A lone tyrosine sits among the many arginines of a mostly helical site on the target, a CinA C-terminal domain-containing protein from Gammaproteobacteria. Its partner here is a 72-residue minibinder. All structures and binding outcomes below are computed, not measured.

Target sequence: MPDLQLADEASRLVAYLRSADLSLITAESCTAGQISAELSAVAGSGKVMEGGFVVYSPAAKLALLGLDPNWLERFNLTSVEVAEAMARAALQRSPASAALAVTGLLGSEAKDGIPPGTVCFAWAFRLPAGLALFSRRERFHGDPARMRREATRWALRRLPEFHQRALRGERALRRPTERKPP

Starting binder: SERIREIAKEALEEFEERYDELAEKNKDDDMSEEDIAEVALMIVALDLADKEGLDFDEAYELMEALYEEINK

Backbone model:
Amino acid sequence: MPDLQLADEASRLVAYLRSADLSLITAESCTAGQISAELSAVAGSGKVMEGGFVVYSPAAKLALLGLDPNWLERFNLTSVEVAEAMARAALQRSPASAALAVTGLLGSEAKDGIPPGTVCFAWAFRLPAGLALFSRRERFHGDPARMRREATRWALRRLPEFHQRALRGERALRRPTERKPP
Amino acid sequence: SERIREIAKEALEEFEERYDELAEKNKDDDMSEEDIAEVALMIVALDLADKEGLDFDEAYELMEALYEEINK
């Protein structure tokens, strides 16, 4: 059955992207293409969707997005730093003007001290003044399918907010301190 | 209550300005009036949240309620 809240968020985002003359590229790990799938179901999405990368494994992040292997050694796969790298790489490898990246831990057990349900997001925008990049770390609950839907909805909902902040001159938000130690 | 009404009035005025700007910008697009209104509501809700220290989701719900009220 369709998730009406998720369908509504996708519809709102497509309307926003059209009105703002944005084109969107995605880099999805834990959401496994659900962001692209939800957006593609909206009328008019073909005018704003550039494409997407589904980069579930670390090897795919390296091979398809060209991420620096040293970056994946320095930072947890579930980190704002990796999400930021994914968004930047997707934007750089496409003609899109906006990128949305999601990486997270949706299993039932903690990994490397990261609680299950932890998802990191990044939004990147190509502006005349340069790249604007935002990131967030959030925690979701429930079974993996529910967490994936909620993470997808949350990622869609925040993009217009961050784009408006970028237009107002913000280029980076203060980062969470969820880094691996050097 | 008096402050809430003032905030609502300012927010609706901002909505009307943003709506008119977006409608003109998108007049050659097949975007519906409802789509344009929804984008205007998102933008004004962000302004409202920043000005009043509100959560964006709460500000957006307030703007949707105000929009529905004036269109009855």
């Amino acid at each position: 059955m369709p998730d009406l809240q998720l369908a509504d968020e996708a519809s709102r985002l497509v309307a926003y992207l059209r009105s703002a003359d944005l084109s969107l590229i995605t880099a999805e790990s834990c959401t496994a293409g659900q962001i692209s799938a939800e957006l593609s179901a909206v009328a008019g999405s073909g005018k704003v969707m550039e494409g997407g990368f589904v980069v579930y494994s670390p090897a795919a992040k390296l091979a398809l997005l060209g991420l620096d292997p040293n970056w994946l050694e320095r930072f947890n796969l579930t980190s704002v730093e990796v999400a930021e790298a994914m968004a930047r790489a997707a934007l750089q490898r496409s003609p899109a003007s906006a990128a949305l990246a999601v990486t997270g831990l949706l299993g039932s057990e903690a990994k490397d001290g990261i609680p299950p349900g932890t998802v990191c997001f990044a939004w990147a925008f190509r502006l005349p003044a340069g790249l604007a990049l935002f990131s967030r770390r959030e925690r979701f609950h429930g079974d993996p399918a529910r967490m994936r839907r909620e993470a997808t909805r949350w990622a869609l909902r925040r993009l217009p907010e961050f784009h408006q902040r970028a237009l107002r001159g913000e280029r980076a938000l203060r980062r969470p301190t969820e880094r691996k130690p050097p | 209550s008096e402050r809430i009404r003032e905030i609502a009035k300012e927010a609706l005025e901002e909505f009307e300005e943003r709506y008119d700007e977006l409608a003109e910008k998108n007049k050659d697009d097949d975007m519906s009036e409802e789509d344009i209104a929804e984008v205007a509501l998102m933008i004004v809700a962000l302004d409202l949240a920043d000005k009043e220290g509100l959560d964006f989701d709460e500000a957006y719900e307030l703007m949707e309620a105000l929009y529905e009220e004036i269109n009855k």

Binder N26, in helix 1, grazes target R18 and S19, while loop residue M31 rests on both and on A15. Does N26L with M31D give the target a stronger partner than the starting design?

Result: No, a far weaker one is predicted, with no reliable placement on the target. Putting a charge where methionine packed may be costly, but neither mutation is tested alone.

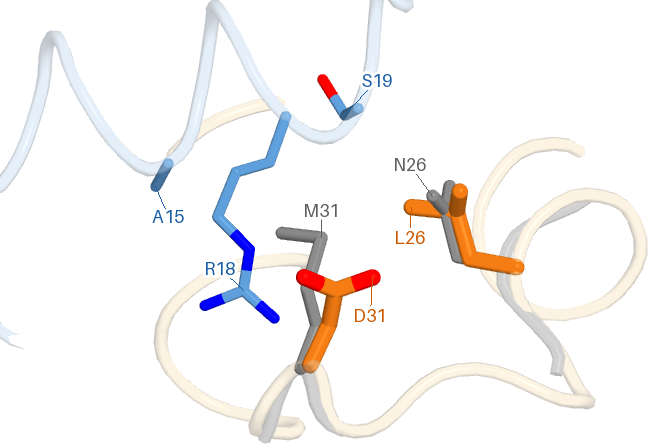
M31D and N26L overlaid on the earlier pose near target A15, R18 and S19, with old side chains gray, new ones orange and target residues blue. These views use one predicted model apiece and draw its polar contacts as dashes; the text goes by what most predictions agree on, which may be fewer bonds.

Binder L46, in helix 2, lies against target E161, Q164, R165 and R168. What is the verdict on L46F: tighter, looser or the same binding?

Result: Tighter, by prediction. F46 meets the same residues, and its broad ring probably covers their long side chains better. Although binder D50 loses its salt bridge to target R165, this candidate becomes the running best.

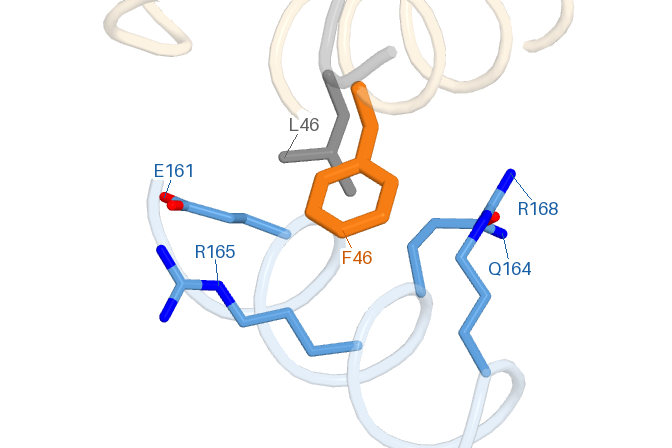
L46F beside target E161, Q164, R165 and R168.

Binder V39, in helix 2, nestles against target A15, Y16 and S19. Could V39M give a tighter hold?

Result: No, a much looser hold is predicted, and no convincing bound arrangement emerges. The space seems too shallow for a side chain as long as methionine.

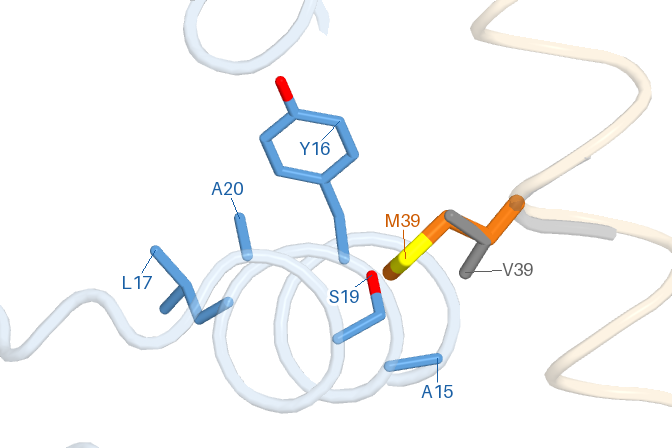
V39M overlaid on the earlier pose near target A15, Y16 and S19.

Binder N26 skims target R18 and S19, D35 in helix 2 touches A15, and V39 meets A15, Y16 and S19. Would swapping in N26H, D35L and V39R be an upgrade?

Result: No, a large predicted downgrade, without a dependable pose. Arginine may overfill the valine's spot, as methionine seems to, though the other mutations could contribute.

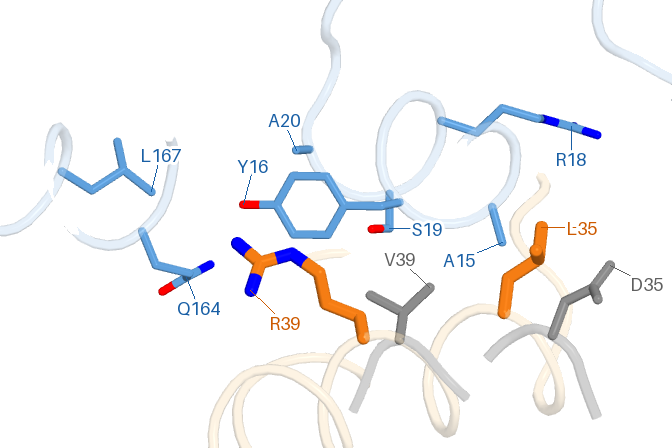
V39R and D35L near target A15, Y16, R18 and S19.

Binder D57, in helix 3, forms salt bridges with target R157 and R158. Would D57F hurt how the binder sticks?

Result: Yes, it is predicted to hurt. F57 leans on both arginines, but the rigid ring may fit too poorly to repay the lost charge pairing.

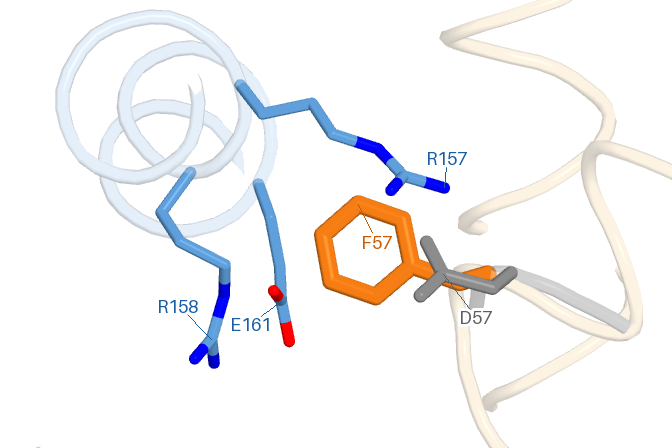
D57F beside target R157, R158 and E161.

Binder D35 touches target A15, and Y60 in helix 3 only brushes target R12 and R157. Would a candidate with D35E and Y60L bind more weakly than the running best, or more strongly?

Result: More strongly, the prediction says, and both mutations are kept. E35 retains target A15 and adds a salt bridge to R18, L60 remains marginal, and binder E38 loses its packing against target R12. Glutamate's longer reach may explain the gain, but its share is not isolated.

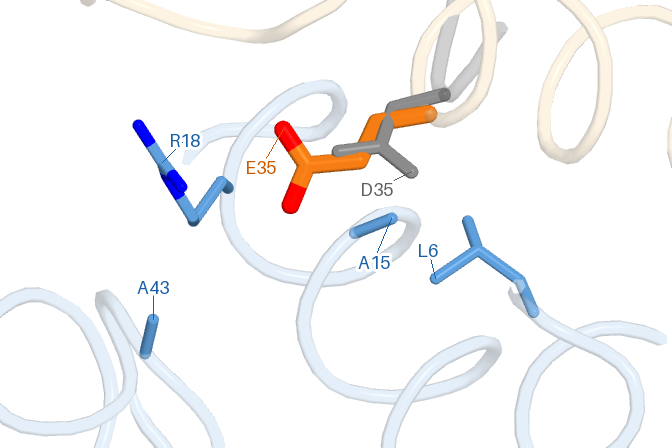
D35E beside target A15 and R18.

Binder M42, in helix 2, fits against target R12, Y16 and P160. Does M42Q give the target a stronger partner?

Result: No, a weaker one is expected. Q42 still touches target R12 and P160 and hydrogen-bonds to the R12 backbone, but loses Y16. Binder D55 gains a salt bridge to target R158, while binder K25 loses one to D21. A polar amide probably suits this greasy patch less well than methionine.

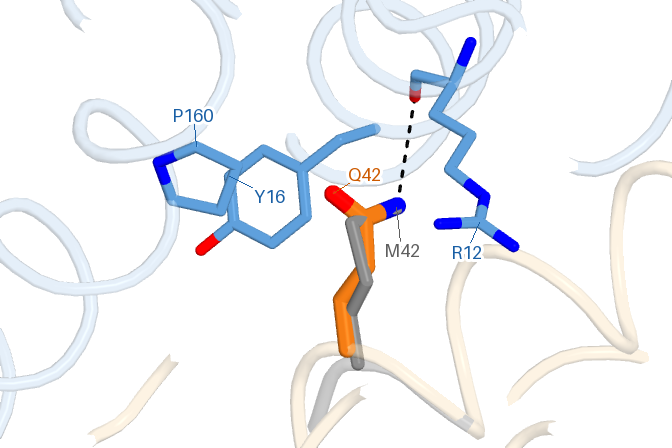
M42Q among target R12, Y16 and P160.

In helix 3, binder F56 contacts target E161, and D57 packs and pairs with R157 and also pairs with R158. The binder's terminal K72 has no lasting contact. Are F56Y, D57L and K72A together tighter, looser or the same?

Result: Tighter, as modelled, and all three join the running best. Y56 keeps target E161, L57 lies along both arginines, and A72 stays free. Binder E38 regains packing on target R12, binder D55 pairs with R158, and binder K25 loses its bridge to D21. Leucine may suit the arginines' hydrocarbon stems, though this candidate cannot assign credit.

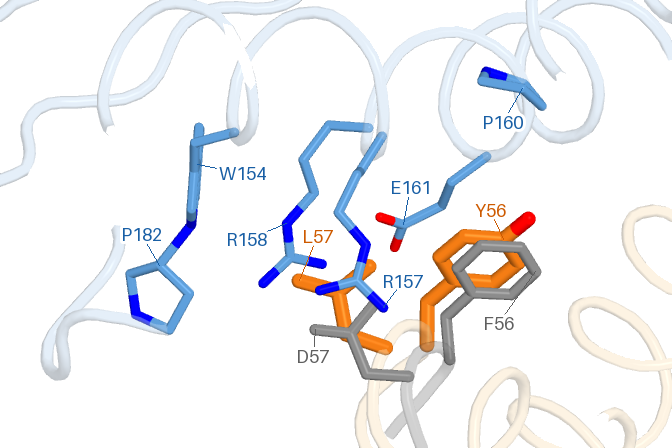
D57L and F56Y near target R157, R158 and E161.

Binder M42 contacts target R12, Y16 and P160, and L57 covers target R157 and R158. Could M42Q with L57D tighten the hold?

Result: No, the computed hold is looser. Q42 again trades target Y16 for a hydrogen bond to the R12 backbone. D57 restores both salt bridges and adds a backbone hydrogen bond with target R157, and binder D50 pairs with target R168. These polar links apparently cannot replace nonpolar packing.

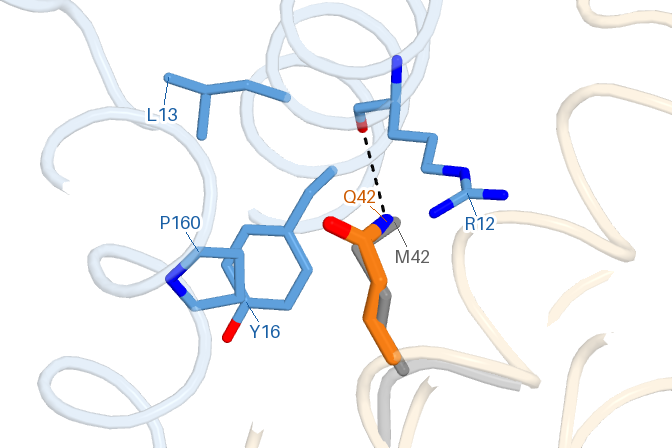
M42Q near target R12, L13, Y16 and P160.

Binder V39 sits on target A15, Y16 and S19, M42 on R12, Y16 and P160, and L57 on R157 and R158. Suppose V39A, M42Q and L57D go in together: is that an upgrade?

Result: No, a predicted downgrade. A39 hardly reaches its neighbors, Q42 keeps its own and bonds to the target R12 backbone, and D57 pairs with both arginines. Binder L22 and I43 pick up target S19 and Y16 respectively, while binder M31 loses A15. Alanine may be too small, but the other mutations could account for the loss.

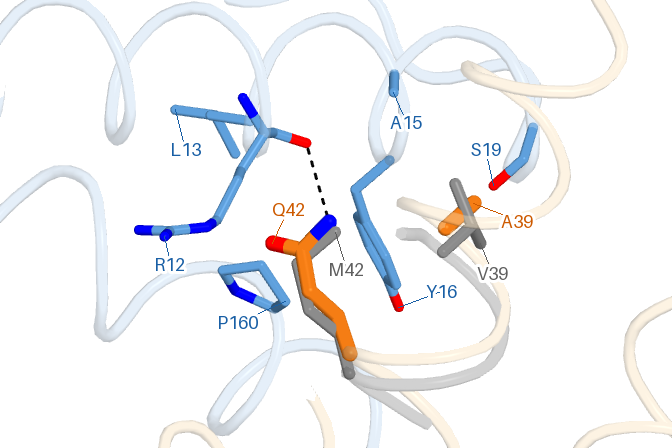
M42Q and V39A near target R12, A15, Y16, S19 and P160.

Binder K25, in helix 1, hydrogen-bonds to the backbone of target S19, and M31 covers target A15, R18 and S19. Would K25H with M31V hurt binding?

Result: Yes, it is expected to. H25 bonds to target D21 instead, and V31 only grazes R18 and S19. Both replacements may be too short to preserve the original contacts.

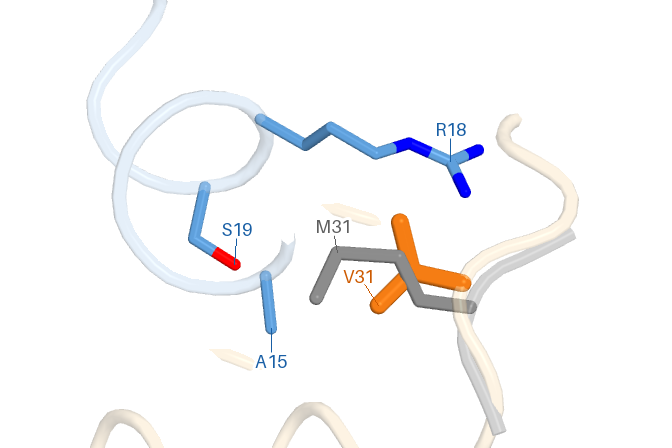
M31V beside target A15, R18 and S19.

Binder E38, in helix 2, lies against target R12 and forms a salt bridge with it. Binder Y56 touches target E161, and L57 touches R157 and R158. Would E38L, Y56F and L57D make binding weaker or stronger?

Result: Much weaker, by prediction, with no trustworthy pose. Earlier designs dock with F56 and D57, so suspicion falls on removing the acid at 38, though that is not isolated.

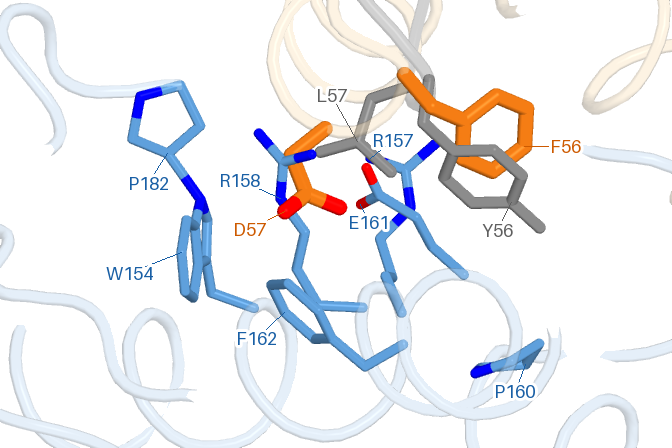
L57D and Y56F overlaid on the earlier pose near target R157, R158 and E161.

Binder L57 rests along target R157 and R158. Does L57D alone give the target a stronger partner?

Result: No, a weaker one is predicted, even though D57 forms salt bridges with both. This isolates leucine's advantage. Exposed charge pairs may gain little after shedding water, whereas leucine could cover the arginine stems without phenylalanine's bulk.

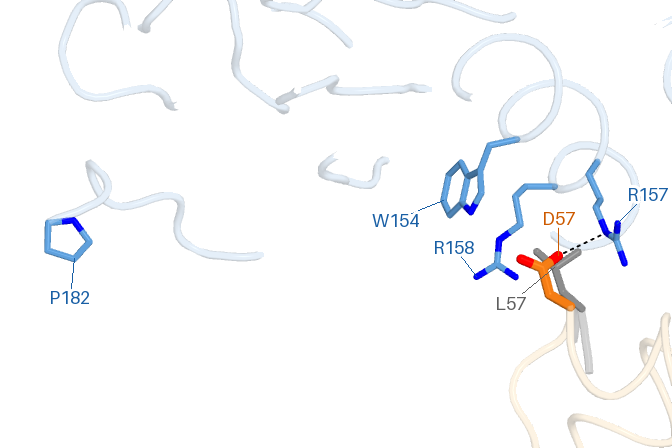
L57D beside target W154, R157 and R158.

Binder L48, in helix 2, makes no persistent target contact. What is the verdict on L48I: tighter, looser or the same?

Result: About the same, as computed, so the running best stands. I48 also stays off the interface, which probably explains the indifference.

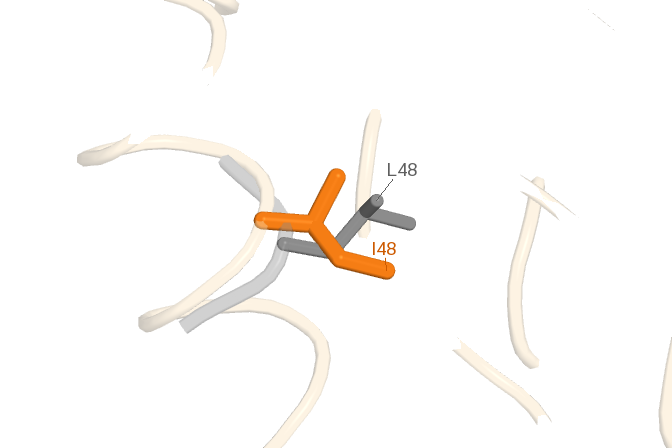
L48I, with no target residue near enough to draw.

Binder A37, also in helix 2, has no regular partner on the target. Could A37T give a tighter hold?

Result: No, the predicted hold stays similar, and the mutation is not kept. T37 finds no partner either, so its hydroxyl seems to add nothing.

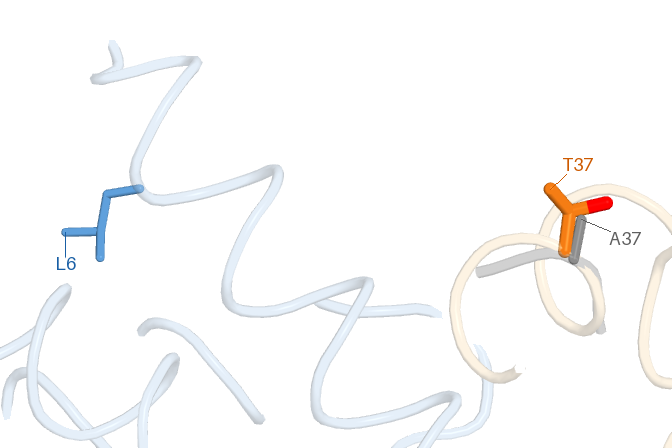
A37T with target L6.

Binder E35 touches target A15 and pairs with R18, while E38 packs and pairs with target R12. Would swapping in E35Y and E38K be an upgrade?

Result: No, a severe predicted downgrade, leaving the binder without a credible placement. Two acids disappear, and lysine brings a like charge toward target R12. Either change could be responsible.

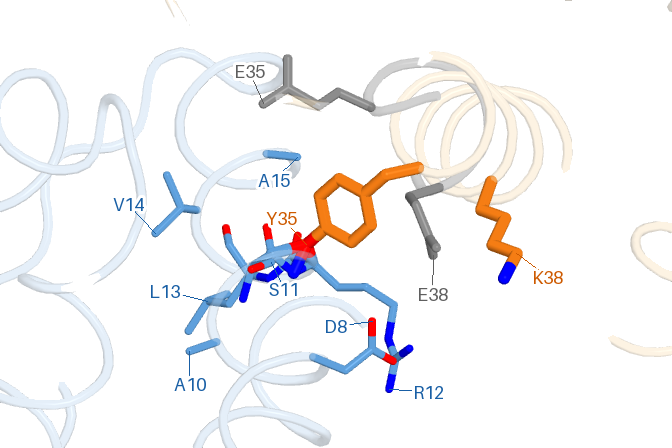
E35Y and E38K near target D8, S11, R12 and A15.

Binder E34, in helix 2, lacks a stable contact, E38 pairs with target R12, and Y56 leans on target E161. Would E34I, E38W and Y56D hurt how the binder sticks?

Result: Yes, they are predicted to hurt badly, and no clear docking emerges. Losing the bridge to target R12 and setting an acid beside E161 are both plausible causes.

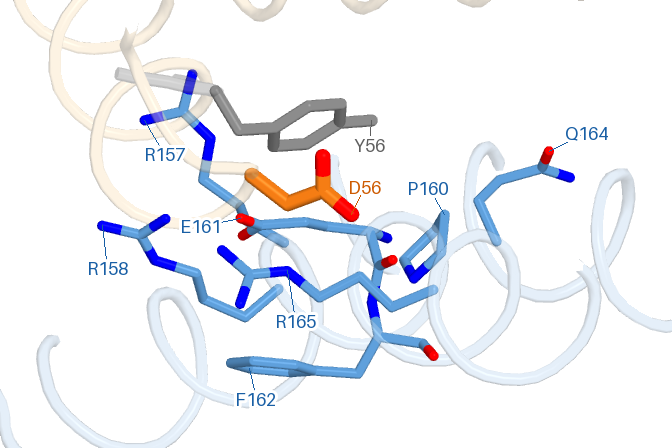
Y56D overlaid on the earlier pose near target R157, R158 and E161.

Binder E34 does not consistently touch the target. Would E34F alone bind more weakly than the running best, or more strongly?

Result: Probably neither, as the predictions are roughly equal, and the running best is unchanged. F34 also has no lasting contact, suggesting a position that matters little.

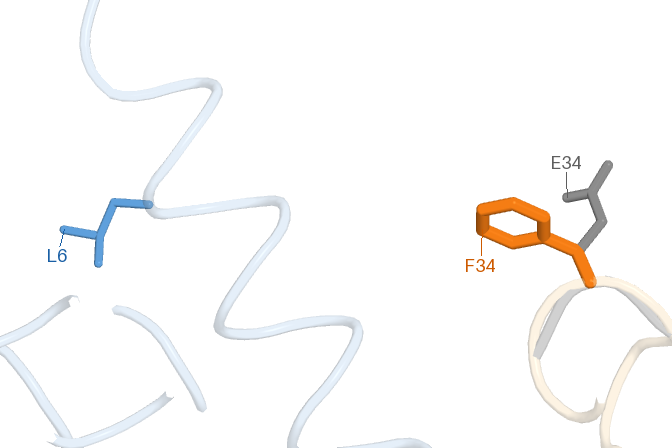
E34F with target L6.

The best design overall carries D35E, L46F, F56Y, D57L, Y60L and K72A. It is predicted to bind far better than the start, with a confidently modelled interface.

Final binder: SERIREIAKEALEEFEERYDELAEKNKDDDMSEEEIAEVALMIVAFDLADKEGLDYLEALELMEALYEEINA

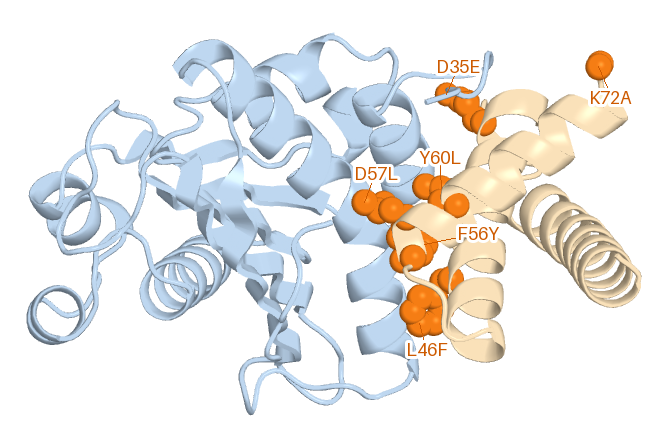
The final complex, with the target pale blue, the binder pale orange and side chains that differ from the start as orange spheres.

What does this target want from a binder? The predictions favor a well-fitted nonpolar center on helix 2: compact valine at 39 against target A15, Y16 and S19, methionine at 42 against R12, Y16 and P160, and an aromatic ring at 46 across E161, Q164, R165 and R168. At binder position 57, they prefer leucine to aspartate or phenylalanine, even though it faces two arginines.

Around that center, the modelled binder pairs acids with target arginines: D29 and E35 with R18, E38 and E64 with R12, D47 with R168, and D55 with R158. Support for binder E35 and E38, the long M31, K25 and a ring at 56 comes only from combined mutations. Single mutations at binder positions 34, 37 and 48 make little difference. The predictions favor avoiding long side chains at 39, a polar amide at 42, short or charged replacements at 31, and loss of the acid at 38.